# Designing a minibinder against a Polaribacter MerR family regulator

The target was a MerR family transcriptional regulator from Polaribacter, possibly a single domain of it.

Target sequence: MEYNIIASPLANSTYLQNIDYLEMHWSEKEVINFITKVSDIIIILKLSPETFKKWEKDKTIHKVEVLKQITLYYQIATKDVELLLFFNNLQDPNKLNEFLQ

Starting minibinder: KIEELKEALRNVYLAQSSVFFFKIRLFDKKLAEYKEAEKKASKGGGSEEAVAKAFRRAFREVKKEVSKKYKKQVKELEKEEKELEKELKKLEKQ

The predicted pose of the binder on its target:
Amino acid sequence: MEYNIIASPLANSTYLQNIDYLEMHWSEKEVINFITKVSDIIIILKLSPETFKKWEKDKTIHKVEVLKQITLYYQIATKDVELLLFFNNLQDPNKLNEFLQ
Amino acid sequence: KIEELKEALRNVYLAQSSVFFFKIRLFDKKLAEYKEAEKKASKGGGSEEAVAKAFRRAFREVKKEVSKKYKKQVKELEKEEKELEKELKKLEKQ
Repeated sequence: MEYNIIASPLANSTYLQNIDYLEMHWSEKEVINFITKVSDIIIILKLSPETFKKWEKDKTIHKVEVLKQITLYYQIATKDVELLLFFNNLQDPNKLNEFLQ
Repeated sequence: KIEELKEALRNVYLAQSSVFFFKIRLFDKKLAEYKEAEKKASKGGGSEEAVAKAFRRAFREVKKEVSKKYKKQVKELEKEEKELEKELKKLEKQ
């Protein structure tokens, strides 16, 4: 069975926000890597969404490191994989809890 | 009624997903154009700075294209999501 990938508004916006962050504070190489790895991860999630580990604070949420600085959080539903947000790991970790509750 | 609101919220997420995947397709297309330009610059002894400038220009164009095409739709979906979440939370507190 192939899952549908659904993006929340937060996942949609943080995708671009992290591209802007990488362009501003890192380099074009990191932007390219981020775009490429997101595309690769989505391919995996469509077929094998349980591949990546669960988030320790809420086991219904999975996480996968896209880059060292950026982690994707998502959930698995019956027909869908729901992308929740692309979190910049260098920001305040309390914001992660605020976003995901 | 709670399940009807959850299904409506899922439909909002599906619509948001269309915009998200449109962004991914455009970035992938521009990345392919960038890699082709990088290959040509490498063969001709071109400047890495020139390739980087082309990359930044291509990305600004993607951001503009996405904004132009979907700005109103995305704002309407965000409002609908917030309204549905608010109503769902109200019902769940009962």

All structures and binding changes described here were predicted by computer, and none was measured.

## Design 1: Y34W

Introduced into the starting binder, Y34W produced no net change in predicted binding. The tyrosine, on the binder's first helix, rested against target I32, and the tryptophan did the same. The larger ring found no new partner, and the starting sequence remained the incumbent.

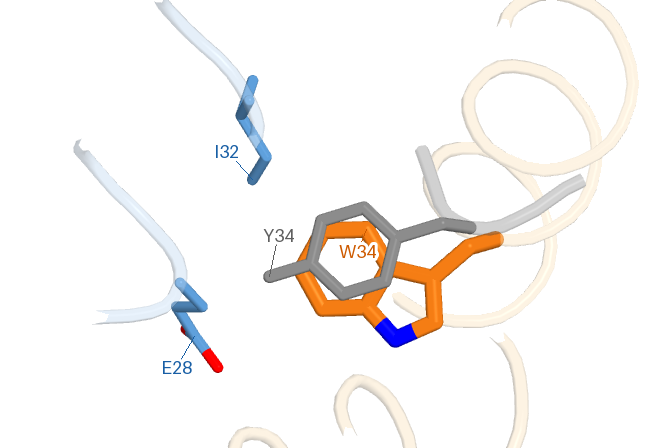
Y34W near target E28 and I32, with the old side chain in gray, the new one in orange and target residues in blue. Dashes in these pictures mark polar contacts in a single prediction; only those that persist from model to model count as bonds in the text.

## Design 2: F20V

The F20V variant was predicted to bind far less tightly than the incumbent. Binder F20, on the first helix, sat among target A7, N12, Y15, I42, L83 and F86, a largely hydrophobic pocket where helices and strands meet. With valine, the binder could not be placed reliably on the target. Valine is nonpolar too, but presumably too short to fill the space the ring occupied.

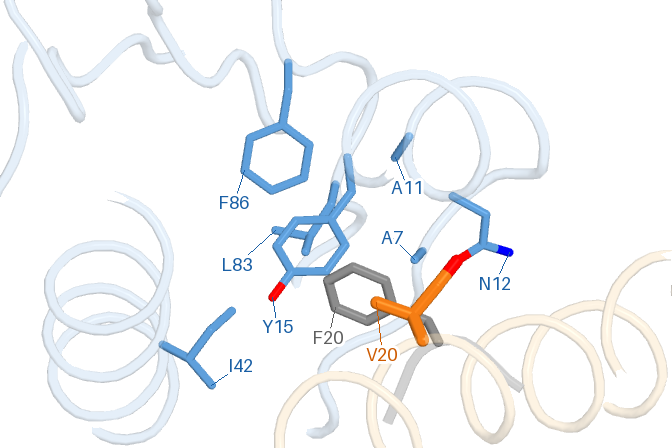
F20V with target A7, A11, N12, Y15, I42, L83 and F86.

## Design 3: F27N

After F27N, the modelled interface was far less stable. Two turns along from F20, binder F27 lay across a helical patch formed by target Y15, L16, I19 and I35. The asparagine variant gave no trustworthy complex, probably because a small polar amide is a poor cover for such a greasy surface.

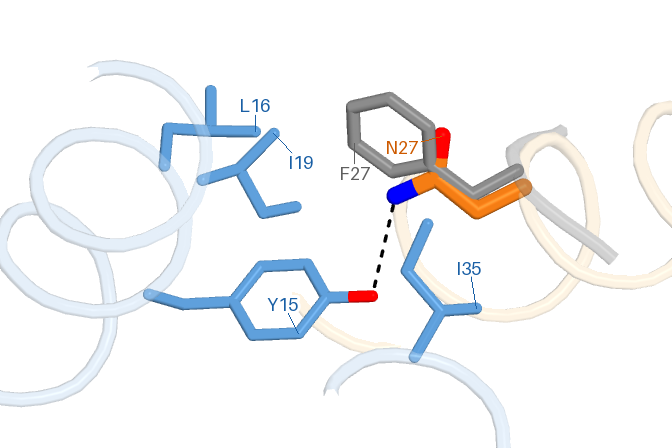
F27N with target Y15, L16, I19 and I35.

## Design 4: F55L

F55L was predicted to leave binding about the same. On the binder's second helix, F55 touched target E28, V31 and I32, whereas leucine reached only I32. The lost contacts apparently mattered little, but with nothing gained, the incumbent kept its phenylalanine.

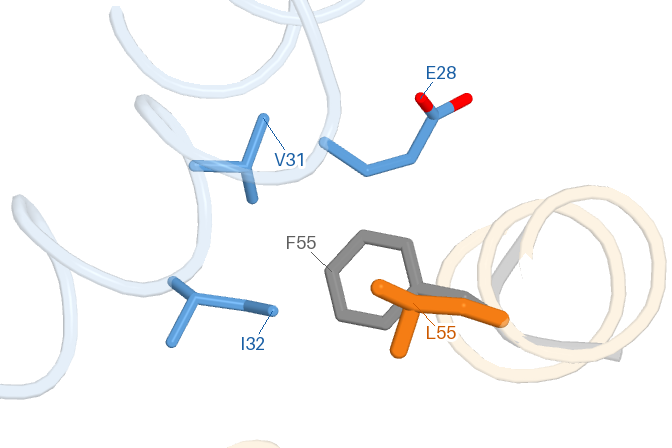
F55L with target E28, V31 and I32.

## Design 5: K23R

Placed in the incumbent, K23R produced a large loss in computed binding. Binder K23, between the two phenylalanines on the first helix, hydrogen-bonded to both the backbone and side chain of target N12 and leaned against Y15. Arginine preserved the charge, yet no convincing binding mode emerged. Its broad, flat guanidinium group may not fit where the compact tip of lysine did.

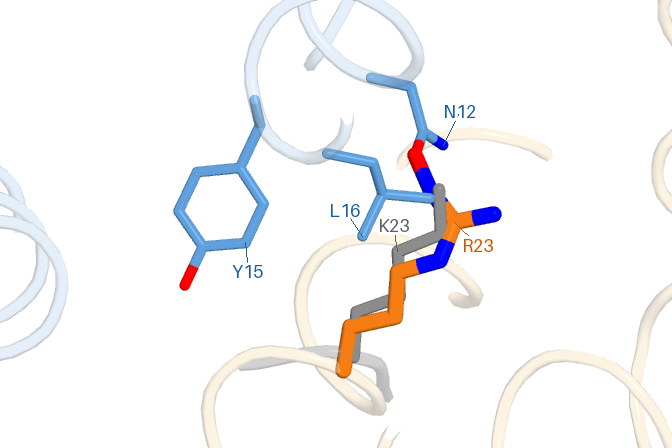
K23R with target N12, Y15 and L16.

## Design 6: Y13M

The Y13M variant was expected to bind about as tightly as the incumbent. Binder Y13, early in the first helix, lay against target I6, S8 and P9. Methionine kept I6 and exchanged the other contacts for one with target E82. The aromatic ring therefore seemed dispensable, though this replacement was not carried forward.

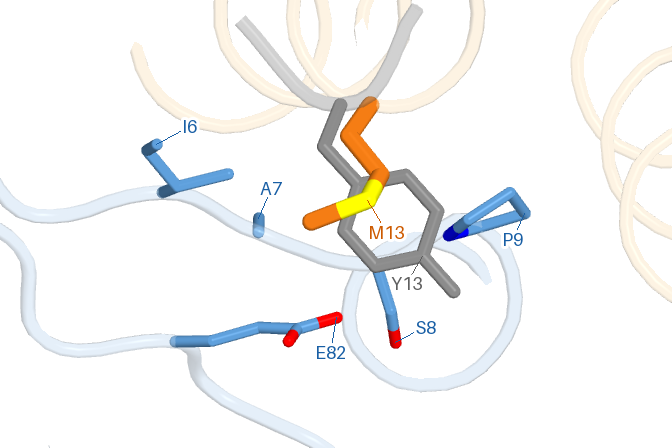
Y13M with target I6, A7, S8, P9 and E82.

## Design 7: F20K

With F20K, the predicted interface became far less stable. The phenylalanine had filled the pocket lined by target Y15, I42, L83 and F86, and with lysine the binder had no dependable position. Lysine has length but lacks the ring's breadth, and burying its charge would be costly. Together with the valine result, this suggested a need for both bulk and nonpolar character.

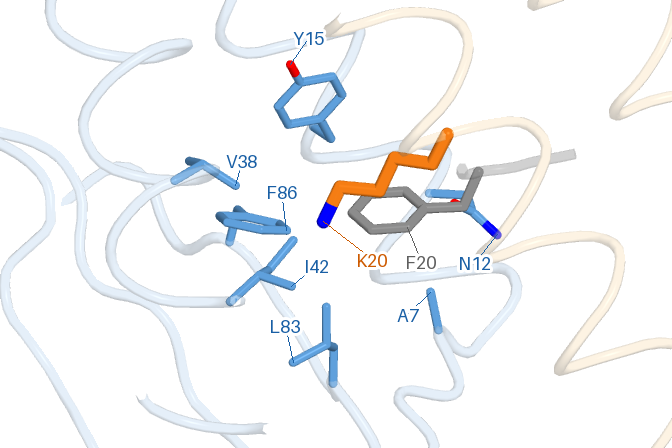
F20K with target A7, N12, Y15, V38, I42, L83 and F86.

## Design 8: S17T

S17T was predicted to strengthen binding. Binder S17, on the first helix, met a target strand, touching I6 and hydrogen-bonding to the backbone of A7. Threonine retained both interactions, and its extra methyl group may have made the fit snugger. Elsewhere, binder R60 gained a salt bridge to target E23 and binder E78 came against target P9, so the benefit need not have been purely local. This design became the incumbent.

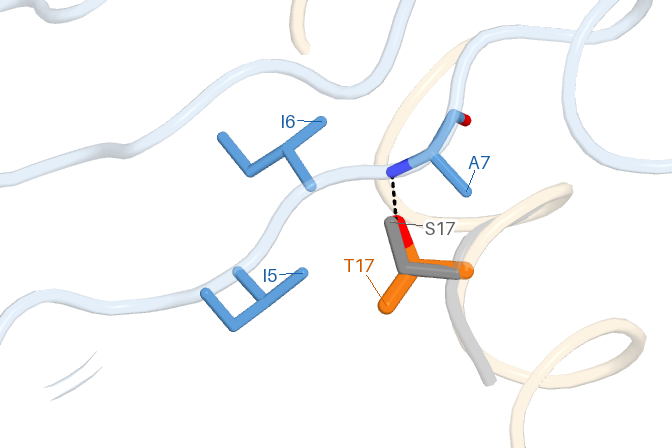
S17T with target I5, I6 and A7.

## Design 9: D28E

On the new incumbent, D28E produced no net change in modelled binding. The binder's first-helix aspartate hydrogen-bonded to target S39, and glutamate maintained that bond despite its extra length. The bridge from binder R60 to target E23 disappeared without evident cost. The aspartate stayed.

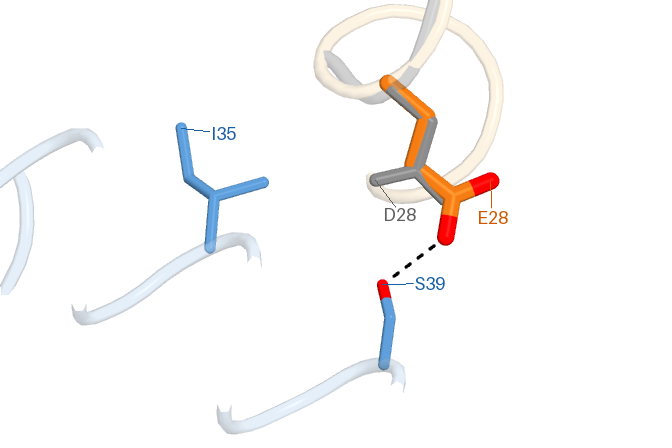
Binder D28E with target I35 and S39.

## Design 10: R56K

The R56K variant was computed to bind about as tightly as the incumbent. In this comparison, binder R56 on the second helix touched target E28 without forming a salt bridge. Lysine kept the contact and made the bridge, while binder R60 lost its own to target E23. The two changes may have offset each other, or neither counted for much, and arginine was retained.

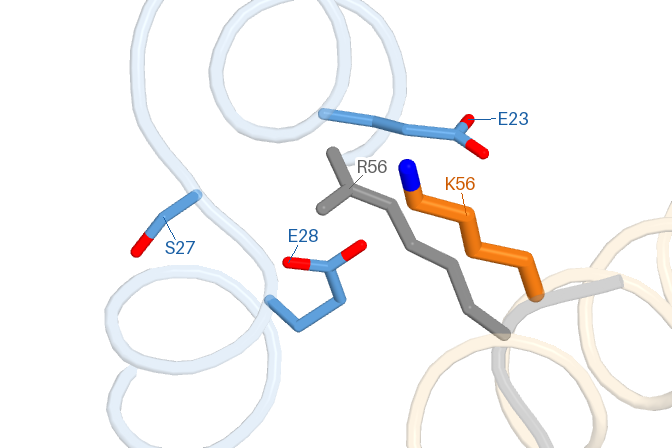
R56K with target E23, S27 and E28.

## Design 11: Y13K

Following Y13K, the modelled interface was more stable. The tyrosine's contacts with target I6, S8 and P9 gave way to a salt bridge between the lysine and E82, on a target strand. Binder Q16 also lost touch with target S8, and binder E81 with target P9. Since neutral methionine had reached E82 without benefit, the complementary charge was the likely advantage. Y13K joined S17T in the incumbent.

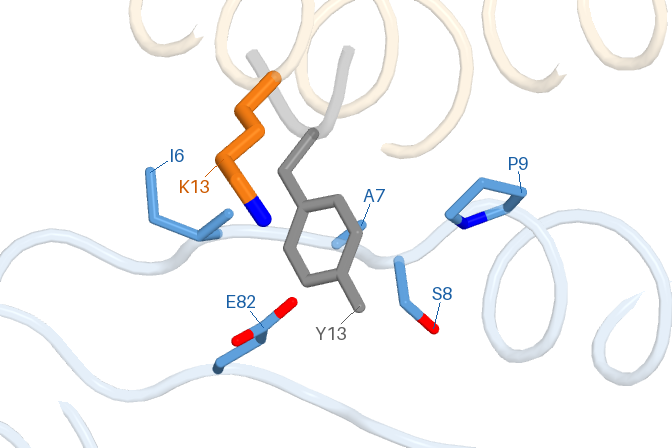
Y13K with target I6, A7, S8, P9 and E82.

## Design 12: R56K

R56K, now on the background containing K13, was predicted to leave binding essentially unchanged. This time the binder's arginine both touched and salt-bridged target E28, while lysine only grazed target E23 and E28. Making this bridge had brought no net gain earlier, and losing it brought no net penalty, so it probably contributed little. The incumbent stood.

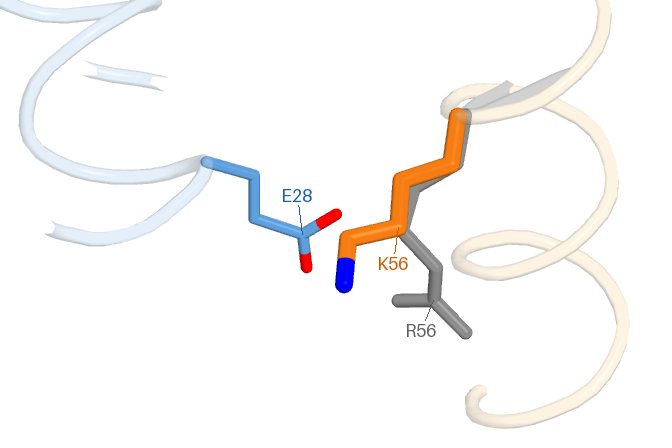
R56K with target E28.

## Design 13: V74I

Introducing V74I produced a loss in predicted binding. Binder V74, on the second helix, touched target N12, and so did isoleucine, so the contacts did not explain the loss. The extra carbon might have crowded an asparagine that the first helix also engaged. Valine was kept.

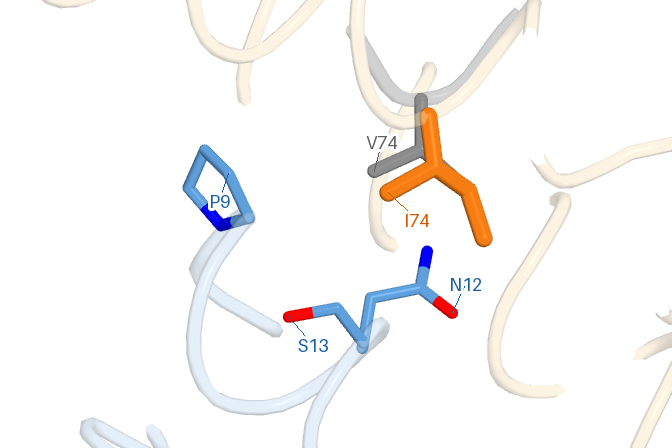
V74I with target P9, N12 and S13.

## Design 14: L31M

The L31M variant was expected to bind less tightly than the incumbent. Binder L31, on the first helix, rested on target I32, and methionine reached I35 as well. However, binder F59 lost its contact with I35 and picked up target E23, while binder F55 gained target V31. The long, flexible methionine may have taken I35 at the expense of F59, shifting that ring toward a less suitable, charged neighbor.

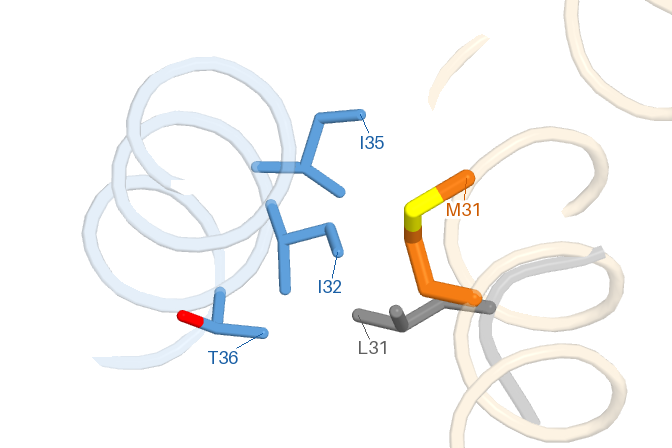
L31M with target I32, I35 and T36.

## Design 15: L31I

The computed interface after L31I was more stable. Like methionine, isoleucine added target I35 to the existing I32 contact, but here binder F59 kept its hold on I35. The compact, branched side chain apparently extended the hydrophobic cluster without disturbing it. This design became the incumbent.

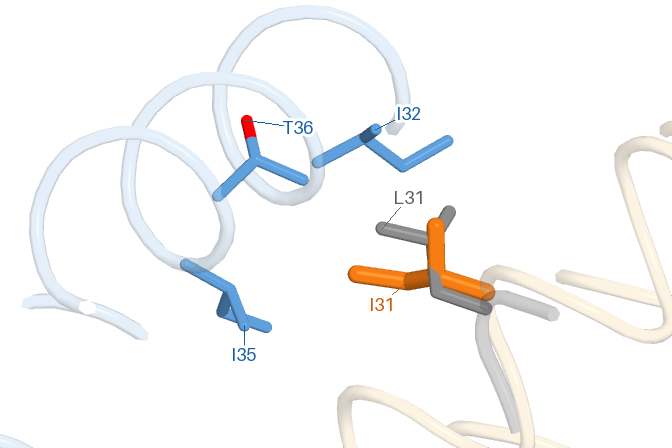
L31I with target I32, I35 and T36.

## Design 16: F27Q

F27Q was predicted to weaken binding severely. The binder's ring had covered target Y15, L16, I19 and I35, and without it the complex could not be modelled with confidence. Glutamine is longer than asparagine but likewise lost heavily, suggesting that added reach could not substitute for a broad nonpolar face. The replacement was discarded.

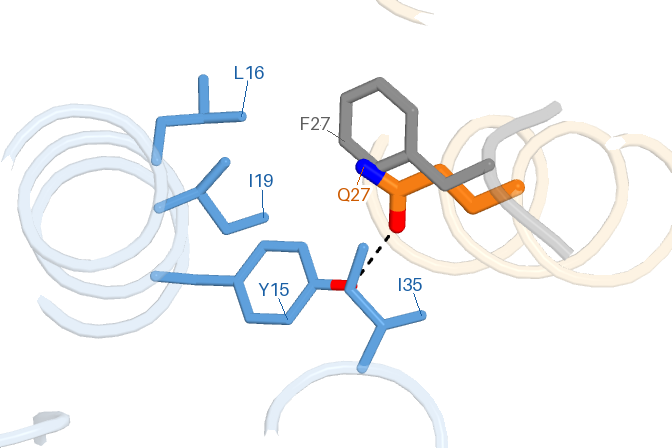
F27Q with target Y15, L16, I19 and I35.

## The final design

The best design combined S17T, Y13K and L31I. Its interface was modelled with confidence, and it was predicted to bind far better than the starting minibinder.

Final sequence: KIEELKEALRNVKLAQTSVFFFKIRLFDKKIAEYKEAEKKASKGGGSEEAVAKAFRRAFREVKKEVSKKYKKQVKELEKEEKELEKELKKLEKQ

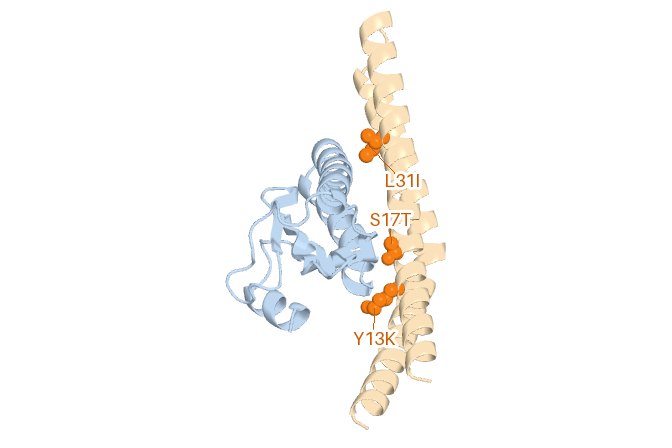
The final complex, with the target in pale blue, the binder in pale orange and the side chains changed from the start as orange spheres.

## What this target wants from a binder

The predictions favored a core built on the binder's first helix: F20 in the pocket around target I42, L83 and F86, F27 across target Y15, L16, I19 and I35, and K23 hydrogen-bonded to target N12. Binder F21, F59 and K63 also made contacts, but were never varied.

Around that core, the models preferred threonine at binder position 17 against the target's I6 and A7, a positive lysine at 13 facing target E82, and a compact, branched isoleucine at 31 against target I32 and I35. Binder positions 28, 34, 55 and 56 tolerated the similar side chains tried there, without gain.

The changes to avoid, by these predictions, were small, polar or charged substitutes for the two central phenylalanines and arginine at 23, along with the less damaging methionine at 31 and isoleucine at 74. An extra contact was not enough in itself, and seemed to help when the neighboring hydrophobic packing stayed intact.